# Shaping a Minibinder for a Plant Hikeshi-like Protein

A surface that mixes oily side chains with charged ones poses a double problem: a binder must fit the former closely without stranding the latter away from water. The site considered here, on a Hikeshi-like domain-containing protein from vascular plants (Tracheophyta), presented such a mixture across helices and adjoining loops.

Target sequence: MFGVVFPNRSFPMDAASFQQIDIAHWVLDMSVFLGEGYEEVKEMCIFLLNELSLPPEKALAVYVQSPGSQFQYCGAVHKACPSAVVTLLWPKPGGQMQIMASETQPLTAKIGLAVEDLVSLPALNVGNYKKVEDLALKVGENLFNFMQSFCSQENGRMVVPLDILEKWFKKFQDKAKKDPEYLKRFTTSS

Starting minibinder, three helices in 64 residues: QSMSIEEFMKLFMDILREVLKEAKEKGMNKKQLLERFREKKREYKPGSIAWRFVEIIIVAIENQ

Backbone model:
């Protein structure tokens, strides 16, 4: 059992608000839910209701389909990460036929939920691009602070020798490979 | 053979944001994102600053 909220747009919804296709698949037709303007819905909060909602090896995956497009993976929740704000990257609507549903209804935008094996899913939710960006920015900030310790001024500019950068790169690579928690400390020591 | 700190940070941010923008638009998973950065890395001369910046980003992603 799961719940869904569209931030700033809905009260909490549960599985009963979706059309259940089978034991492992649910679909929300956006034309029924919203009418028009599905592209303006850019986020969905999704959550498992309790620890018994899914086995530890399963996940609830989120997909979006624009009219005439294929379904596109957006993210998932699972026991170790039981809630998420999933970014809905609606694909271009268009001339591709979606074969997933065998219905004769008009082509509409849909959100699909599927219970799948956790190991078969992408490791990143769409929203995890922000997390990757934030981590890379924190690593860049660390590099920047290191460079300030060794820079000299030339023509009003702060410059750094390339050999200092090589030392930082090697140390960074060694630490990242040897210590699984190394990169987490960048985000917590800001 | 020196570069300003501002030039380093701009190059790093340009590479990072260019690829992440593409990845968001195409809905890439982690494997696809890593492969895209590996492709980006090959566009630069081995050992160059840009090449090493892409390597930093790859290491950061691999360890999430």
């Amino acid at each position: 059992m799961f719940g869904v909220v569209f931030p700033n747009r809905s009260f909490p919804m549960d599985a009963a608000s979706f059309q259940q296709i089978d034991i492992a698949h649910w679909v929300l037709d956006m034309s029924v839910f919203l009418g028009e303007g599905y592209e303006e819905v850019k986020e969905m909060c999704i959550f498992l209701l309790n620890e018994l909602s899914l086995p530890p090896e399963k996940a609830l995956a989120v997909y979006v389909q624009s009219p005439g497009s294929q379904f596109q993976y957006c993210g998932a929740v699972h026991k170790a990460c039981p809630s998420a704000v999933v970014t809905l990257l609606w694909p271009k609507p268009g001339g591709q036929m979606q074969i997933m549903a065998s219905e004769t209804q008009p082509l509409t935008a849909k959100i699909g939920l599927a219970v799948e094996d956790l190991v078969s899913l992408p490791a990143l939710n769409v929203g995890n691009y922000k997390k990757v960006e934030d981590l890379a920015l924190k690593v860049g900030e660390n590099l920047f602070n290191f460079m300030q310790s060794f820079c000299s001024q030339e023509n009003g500019r702060m410059v750094v020798p390339l050999d200092i950068l090589e030392k930082w790169f090697k140390k960074f690579q060694d630490k990242a490979k040897k210590d699984p928690e190394y990169l987490k400390r960048f985000t917590t020591s800001s | 053979q020196s570069m300003s700190i501002e030039e380093f940070m701009k190059l790093f941010m340009d590479i990072l944001r260019e690829v992440l923008k593409e990845a968001k638009e195409k809905g890439m998973n982690k494997k696809q994102l890593l492969e895209r950065f590996r492709e980006k890395k090959r566009e630069y001369k081995p050992g160059s600053i840009a090449w090493r910046f892409v390597e930093i980003i790859i290491v950061a992603i691999e360890n999430q």

All structures and effects on binding were computed, not measured. Each trial altered the best design so far, called the incumbent. Below, residues numbered up to 64 belong to the binder, and those above 100 to the target.

## 1. E25M+F53W

The binder with E25M+F53W was a weaker predicted hit than the incumbent. E25, in helix 1, had no consistent target partner, while F53, in helix 3, grazed L143. The larger tryptophan may have fitted poorly, but no reliable pose emerged, and neither change could be blamed alone.

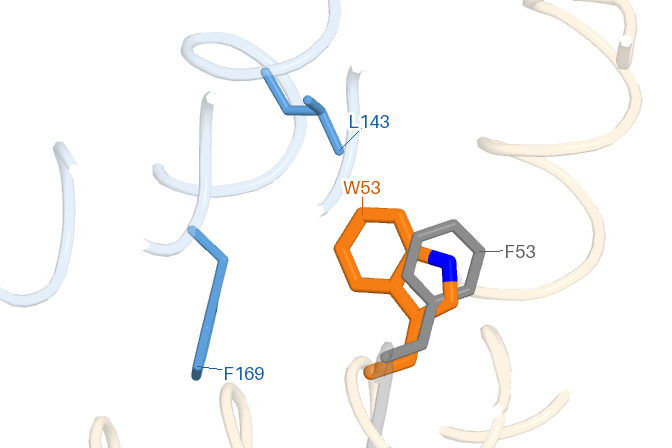
F53W beside target L143 and F169, with the old side chain gray, the new one orange and target residues blue. Each close-up shows one of several predicted models, with close polar atoms joined by dashes; only those that persist from model to model count as bonds in the text.

## 2. F8R+N63S

With F8R+N63S, the binder was predicted to underperform the incumbent. F8, in helix 1, had rested against M147 and V160, and N63, in helix 3, against L183. The variant's placement was uncertain. A charge among nonpolar neighbors was a plausible cost, as was serine's shorter reach.

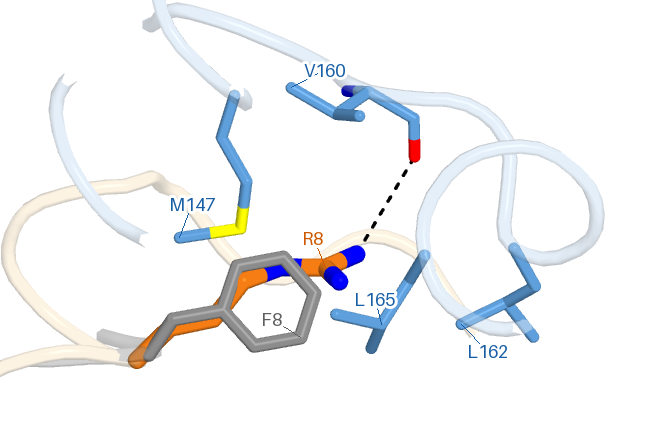
F8R with target M147, V160, L162 and L165.

## 3. L20Y+R52K

The L20Y+R52K changes seemed to hurt modelled binding. L20, in helix 1, had touched E133, while R52, in helix 3, lay against F169 and formed a salt bridge with E166. Lysine kept the charge but lacked arginine's flat guanidinium group, and tyrosine added bulk. Without a dependable pose, either explanation remained conjecture.

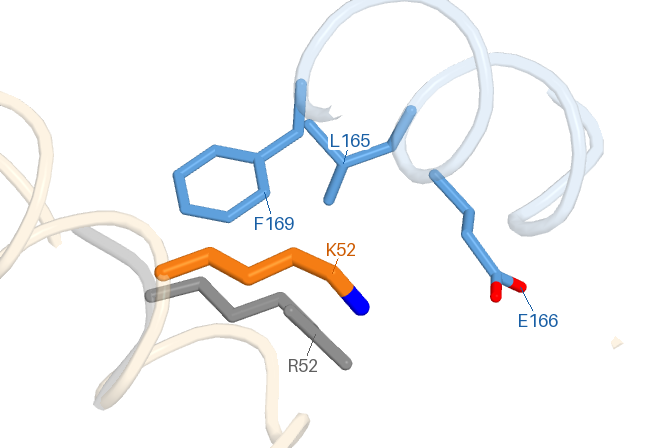
R52K with target L165, E166 and F169.

## 4. I5V+L16M

The computed verdict on I5V+L16M was inconsequential, so the incumbent stayed. At the start of helix 1, valine kept isoleucine's contacts with F144 and M147 but lost Q148, C151 and M158. Further along, methionine added E133 and L137 to leucine's contact with A136. Loss and gain may have cancelled, or both mattered little.

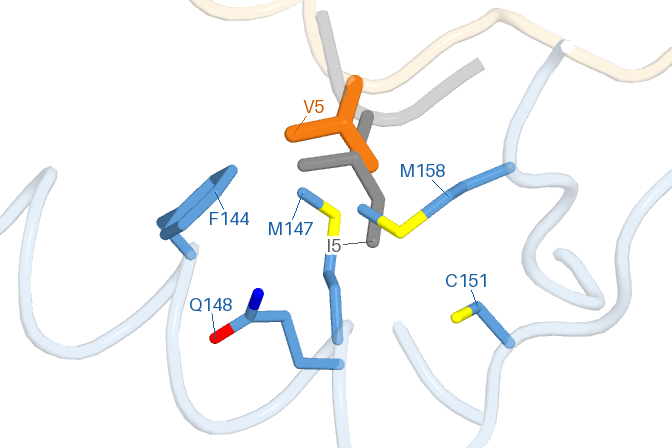
I5V with target F144, M147, Q148, C151 and M158.

## 5. I56H

For the I56H variant, predicted affinity declined. I56, in helix 3, had nestled against the aromatic rings of W168 and F169. No trustworthy pose was obtained with histidine, whose polar ring was probably harder to bury there than a branched hydrocarbon.

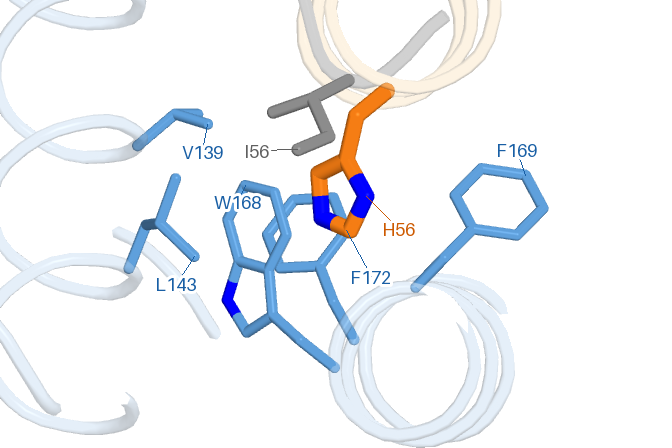
I56H with target V139, L143, W168, F169 and F172.

## 6. L33F+A60I

The L33F+A60I variant's predicted engagement with the target intensified greatly, and it became the incumbent. In helix 2, L33 had touched Y129, whereas F33 met loop residues A123 and L124. In helix 3, A60 had reached only L135, while I60 also reached A136 and V139. Fuller nonpolar packing probably helped, though the credit could not be divided. At the binder's amino terminus, S2 gained a hydrogen bond to R157, and M3 a backbone bond to M158.

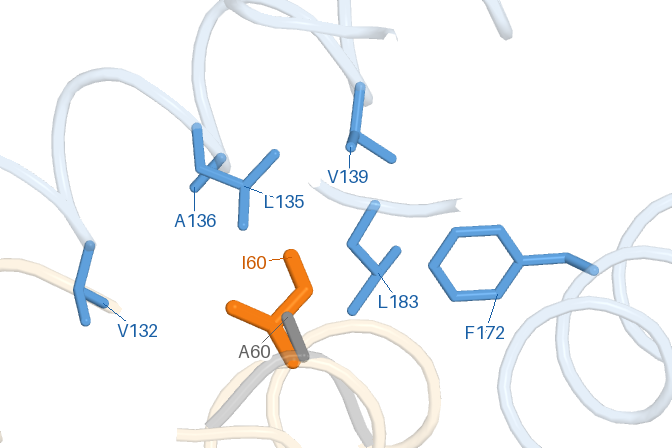
A60I with target V132, L135, A136, V139, F172 and L183.

## 7. Q64R

Q64R gave a far weaker predicted hit than the incumbent. The terminal glutamine had leaned on V132; arginine instead lay against L135 and K131, bringing positive charges together. Repulsion was a likely cause, although the distant hydrogen bonds from S2 to R157 also disappeared.

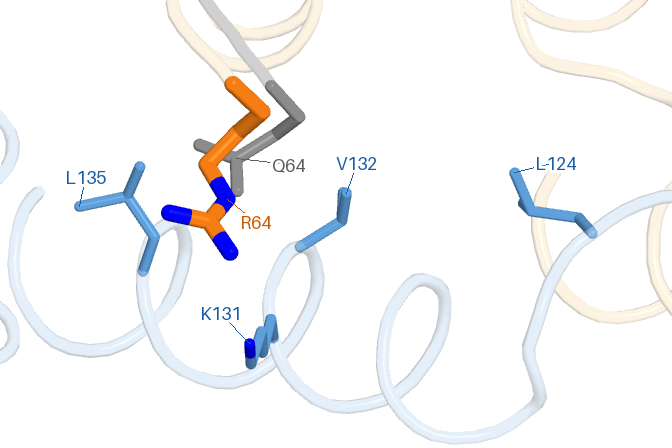
Q64R with target L124, K131, V132 and L135.

## 8. S2D+I60E

The binder with S2D+I60E was predicted to underperform the incumbent badly. S2 had hydrogen-bonded to R157, and I60 had sat among L135, A136 and V139. The variant could not be placed with confidence. Burying a carboxylate in that oily patch seemed the likelier penalty, but S2D may have contributed.

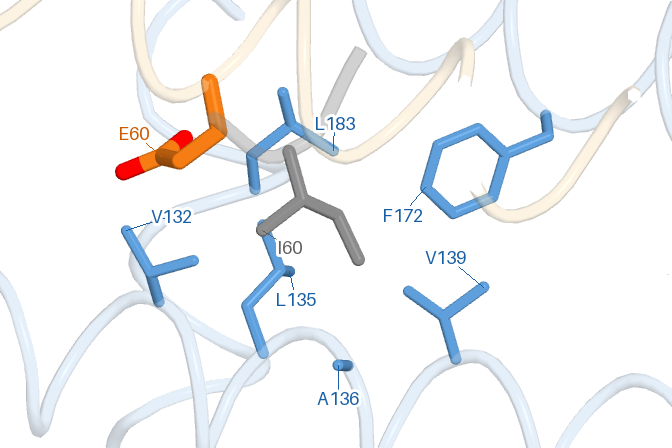
I60E with target V132, L135, A136, V139, F172 and L183.

## 9. F33V+E55W

F33V+E55W appeared to hurt predicted binding. The smaller valine kept L124 but lost A123, and in helix 3, tryptophan met Q173 where glutamate had met F169. Thinner packing on the target loop may have mattered, although the paired changes and a shift in pose obscured the cause.

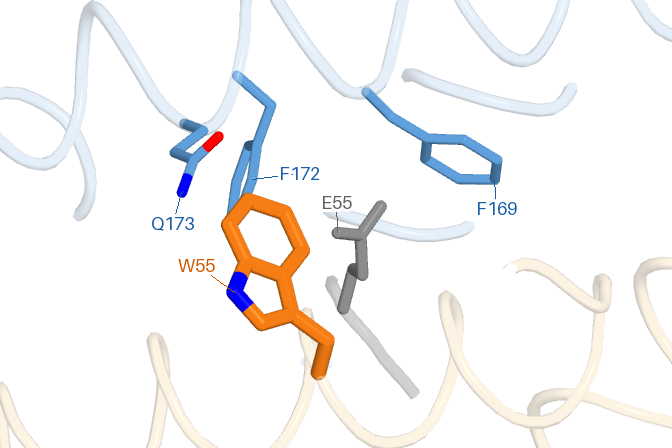
E55W with target F169, F172 and Q173.

## 10. V59Q

The computed verdict on V59Q was strongly detrimental. V59, in helix 3, had fitted against F169, F172 and Q173, whereas glutamine only brushed F172, Q173, A176 and L183. This single change suggested that the aromatic patch preferred a compact hydrocarbon to a flexible amide.

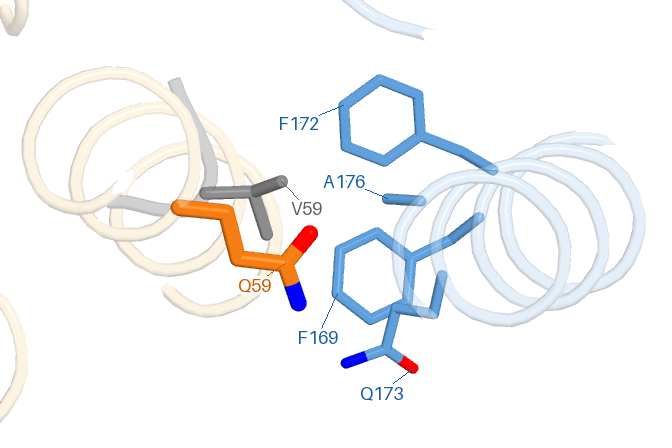
V59Q with target F169, F172, Q173 and A176.

## 11. R52H+V59N

For R52H+V59N, modelled affinity declined. Histidine avoided arginine's closeness to the like-charged K170 and kept F169, but gave up L165 and E166. Asparagine, like glutamine before it, made only glancing contacts where valine had packed. Either loss could have explained the result.

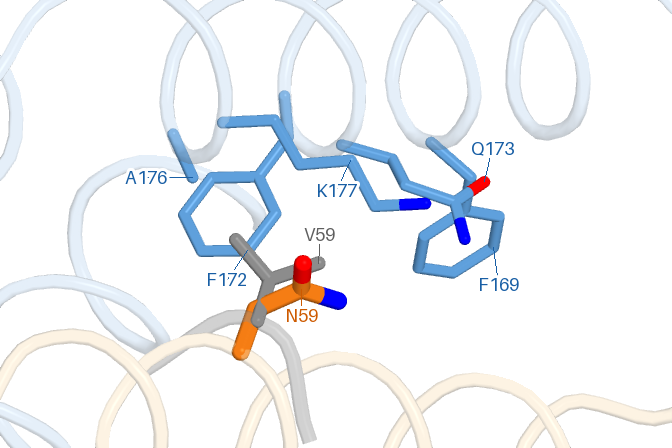
V59N with target F169, F172, Q173, A176 and K177.

## 12. M13L+M28T

The M13L+M28T variant's engagement was expected to fade. M13, in helix 1, had spanned E133, A136 and L137, but leucine scarcely reached L137. In the following loop, threonine lost the backbone hydrogen bond that M28 had made with A123, and the pose shifted. The branched replacements may have lacked methionine's reach and flexibility.

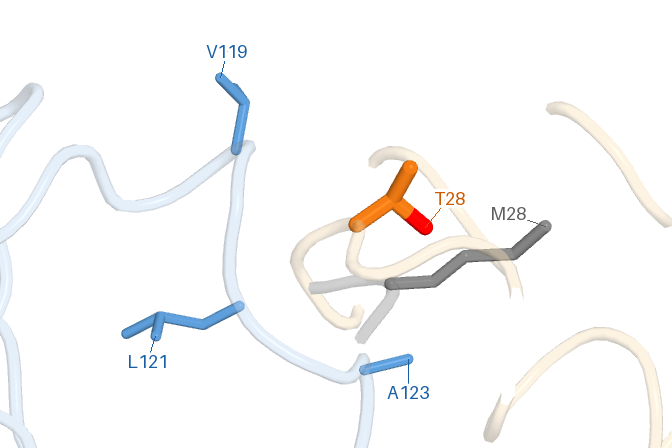
M28T with target V119, L121 and A123, the old binder overlaid on the new pose.

## 13. S4T+I57F

The binder with S4T+I57F was a stronger predicted hit and replaced the incumbent. In the amino-terminal loop, S4 had only skimmed F144, G156 and R157; threonine settled against R157, perhaps through its extra methyl group. In helix 3, I57 had no lasting target contact, and F57 just reached A136. Neither change was tested alone.

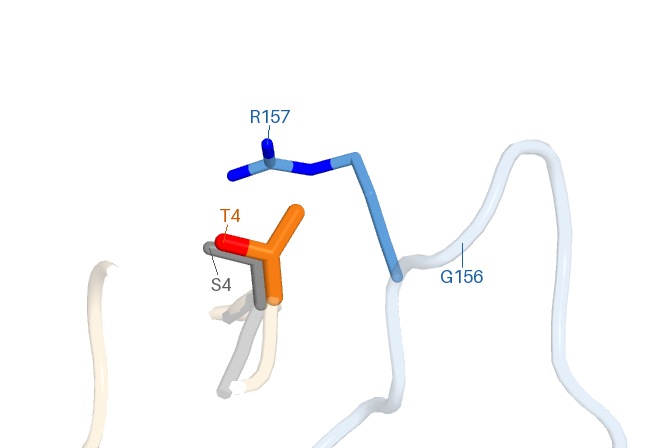
S4T with target G156 and R157.

## 14. F8L+I56D

With F8L+I56D, the binder was predicted to fall far below the incumbent. F8 had covered L143, F144 and M147, but leucine kept only M147. Aspartate retained F169 while losing isoleucine's contacts with W168 and F172, and the binder moved. Lost packing and a charge beside aromatic rings were both plausible costs, the latter echoing I56H.

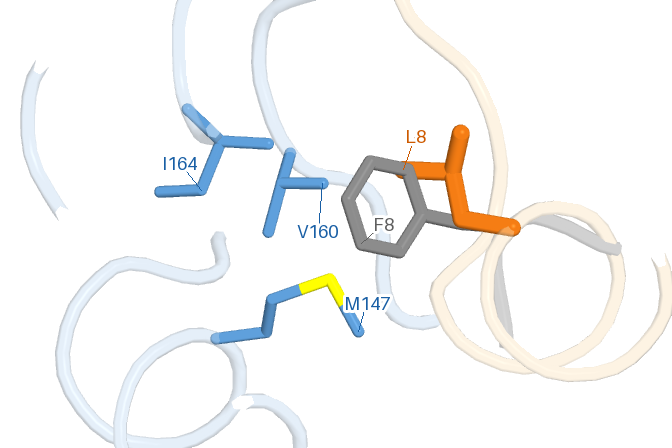
F8L with target M147, V160 and I164, the old binder overlaid on the new pose.

## 15. T4S+E55I

The T4S+E55I changes seemed to hurt computed binding. Restoring serine reduced the packing on R157 to a light touch, and position 55 traded F169 for Q173 as the pose shifted. Tryptophan had made the same trade, hinting that hydrophobicity alone was not useful there, though both replacements came with a second change.

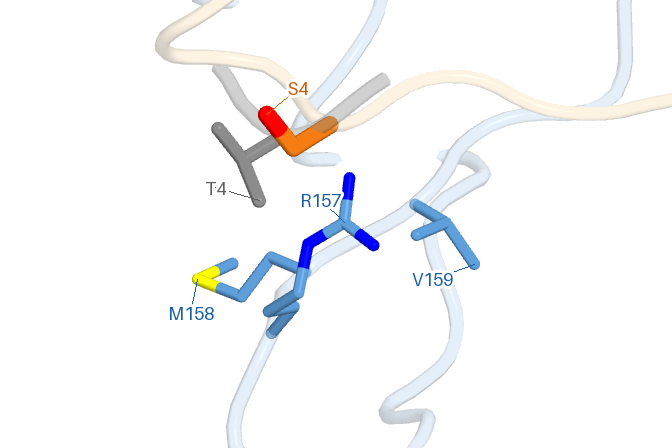
T4S with target R157, M158 and V159, the old binder overlaid on the new pose.

## 16. E7H+I60L

The predicted effect of E7H+I60L was detrimental. E7, in helix 1, had formed a salt bridge with R157, whereas histidine found no stable partner. I60 had contacted A136 in this incumbent; leucine added L135, V139 and L183 in an altered pose. Wider contact thus guaranteed no gain, perhaps because the lost ion pair mattered more.

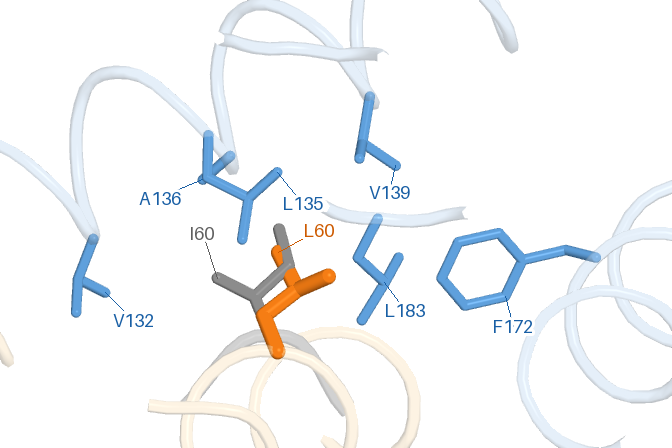
I60L with target V132, L135, A136, V139, F172 and L183.

## 17. I5K

For the I5K variant, predicted affinity improved, and it became the incumbent. Lysine lay against F144 as isoleucine had, while L16 gained contact with A136. These contacts did not clearly explain the improvement. Lysine's hydrocarbon stem may have preserved packing while its charge favored water or nearby E141, but no salt bridge appeared.

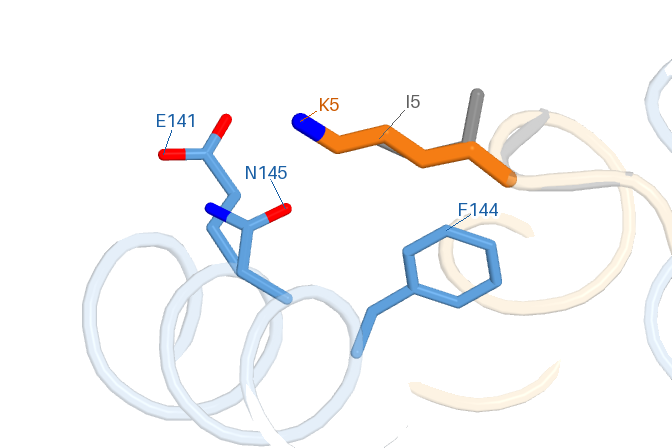
I5K with target E141, F144 and N145.

## 18. F8R

With F8R alone, predicted engagement faded, and the incumbent stood. Arginine kept phenylalanine's contact with F144 but lost L143 and M147. A new hydrogen bond from K5 to N145 apparently failed to compensate. This supported the suspicion from trial 2 that position 8 suited a nonpolar ring better than a charge.

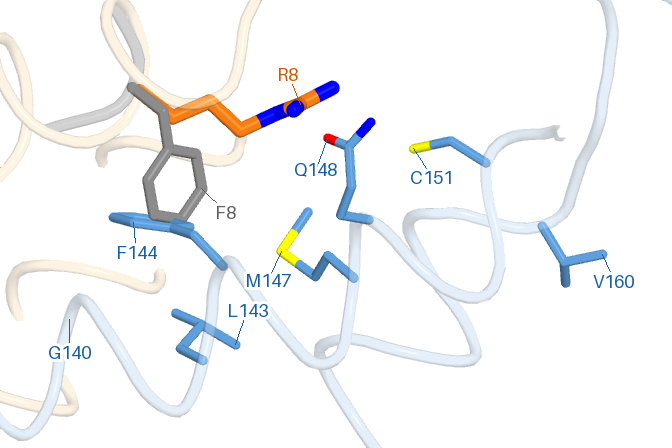
F8R with target G140, L143, F144, M147, Q148, C151 and V160.

## What this target wants from a binder

The best design, from trial 17, carried S4T+I5K+L33F+I57F+A60I. It was predicted to bind far better than the start, with a confidently modelled interface.

Final sequence: QSMTKEEFMKLFMDILREVLKEAKEKGMNKKQFLERFREKKREYKPGSIAWRFVEIFIVIIENQ

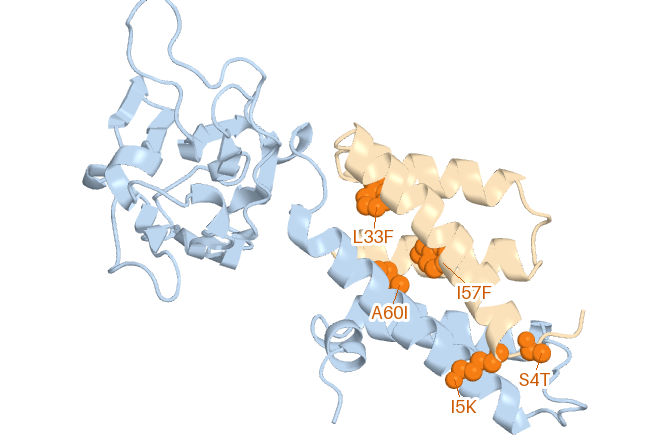
The final complex, with the target pale blue, the binder pale orange and side chains differing from the start as orange spheres.

The predictions favored a nonpolar face on helix 3, with I56 and V59 against the target's aromatic cluster of W168, F169 and F172, and I60 beside A136. On helix 1, they favored F8 against L143, F144 and M147, with M9, F12 and M13 continuing along the same target helix. F33 covered the loop at A123 and L124. Single changes supported the preferences at 8, 56 and 59; those at 13, 33 and 60 rested on paired changes.

Around this core, the favored design placed T4 and the acidic E7 against R157, K5 against F144, and R17 in a salt bridge with E133. Hydrogen bonds from S2 to R157 and from M3 to M158 held the amino terminus; their frequent loss in poorer variants may have been cause or symptom. The predictions argued against polar or charged side chains at 8, 56 and 59, probably against an acid at 60, and against a positive charge at 64 beside the target's K131.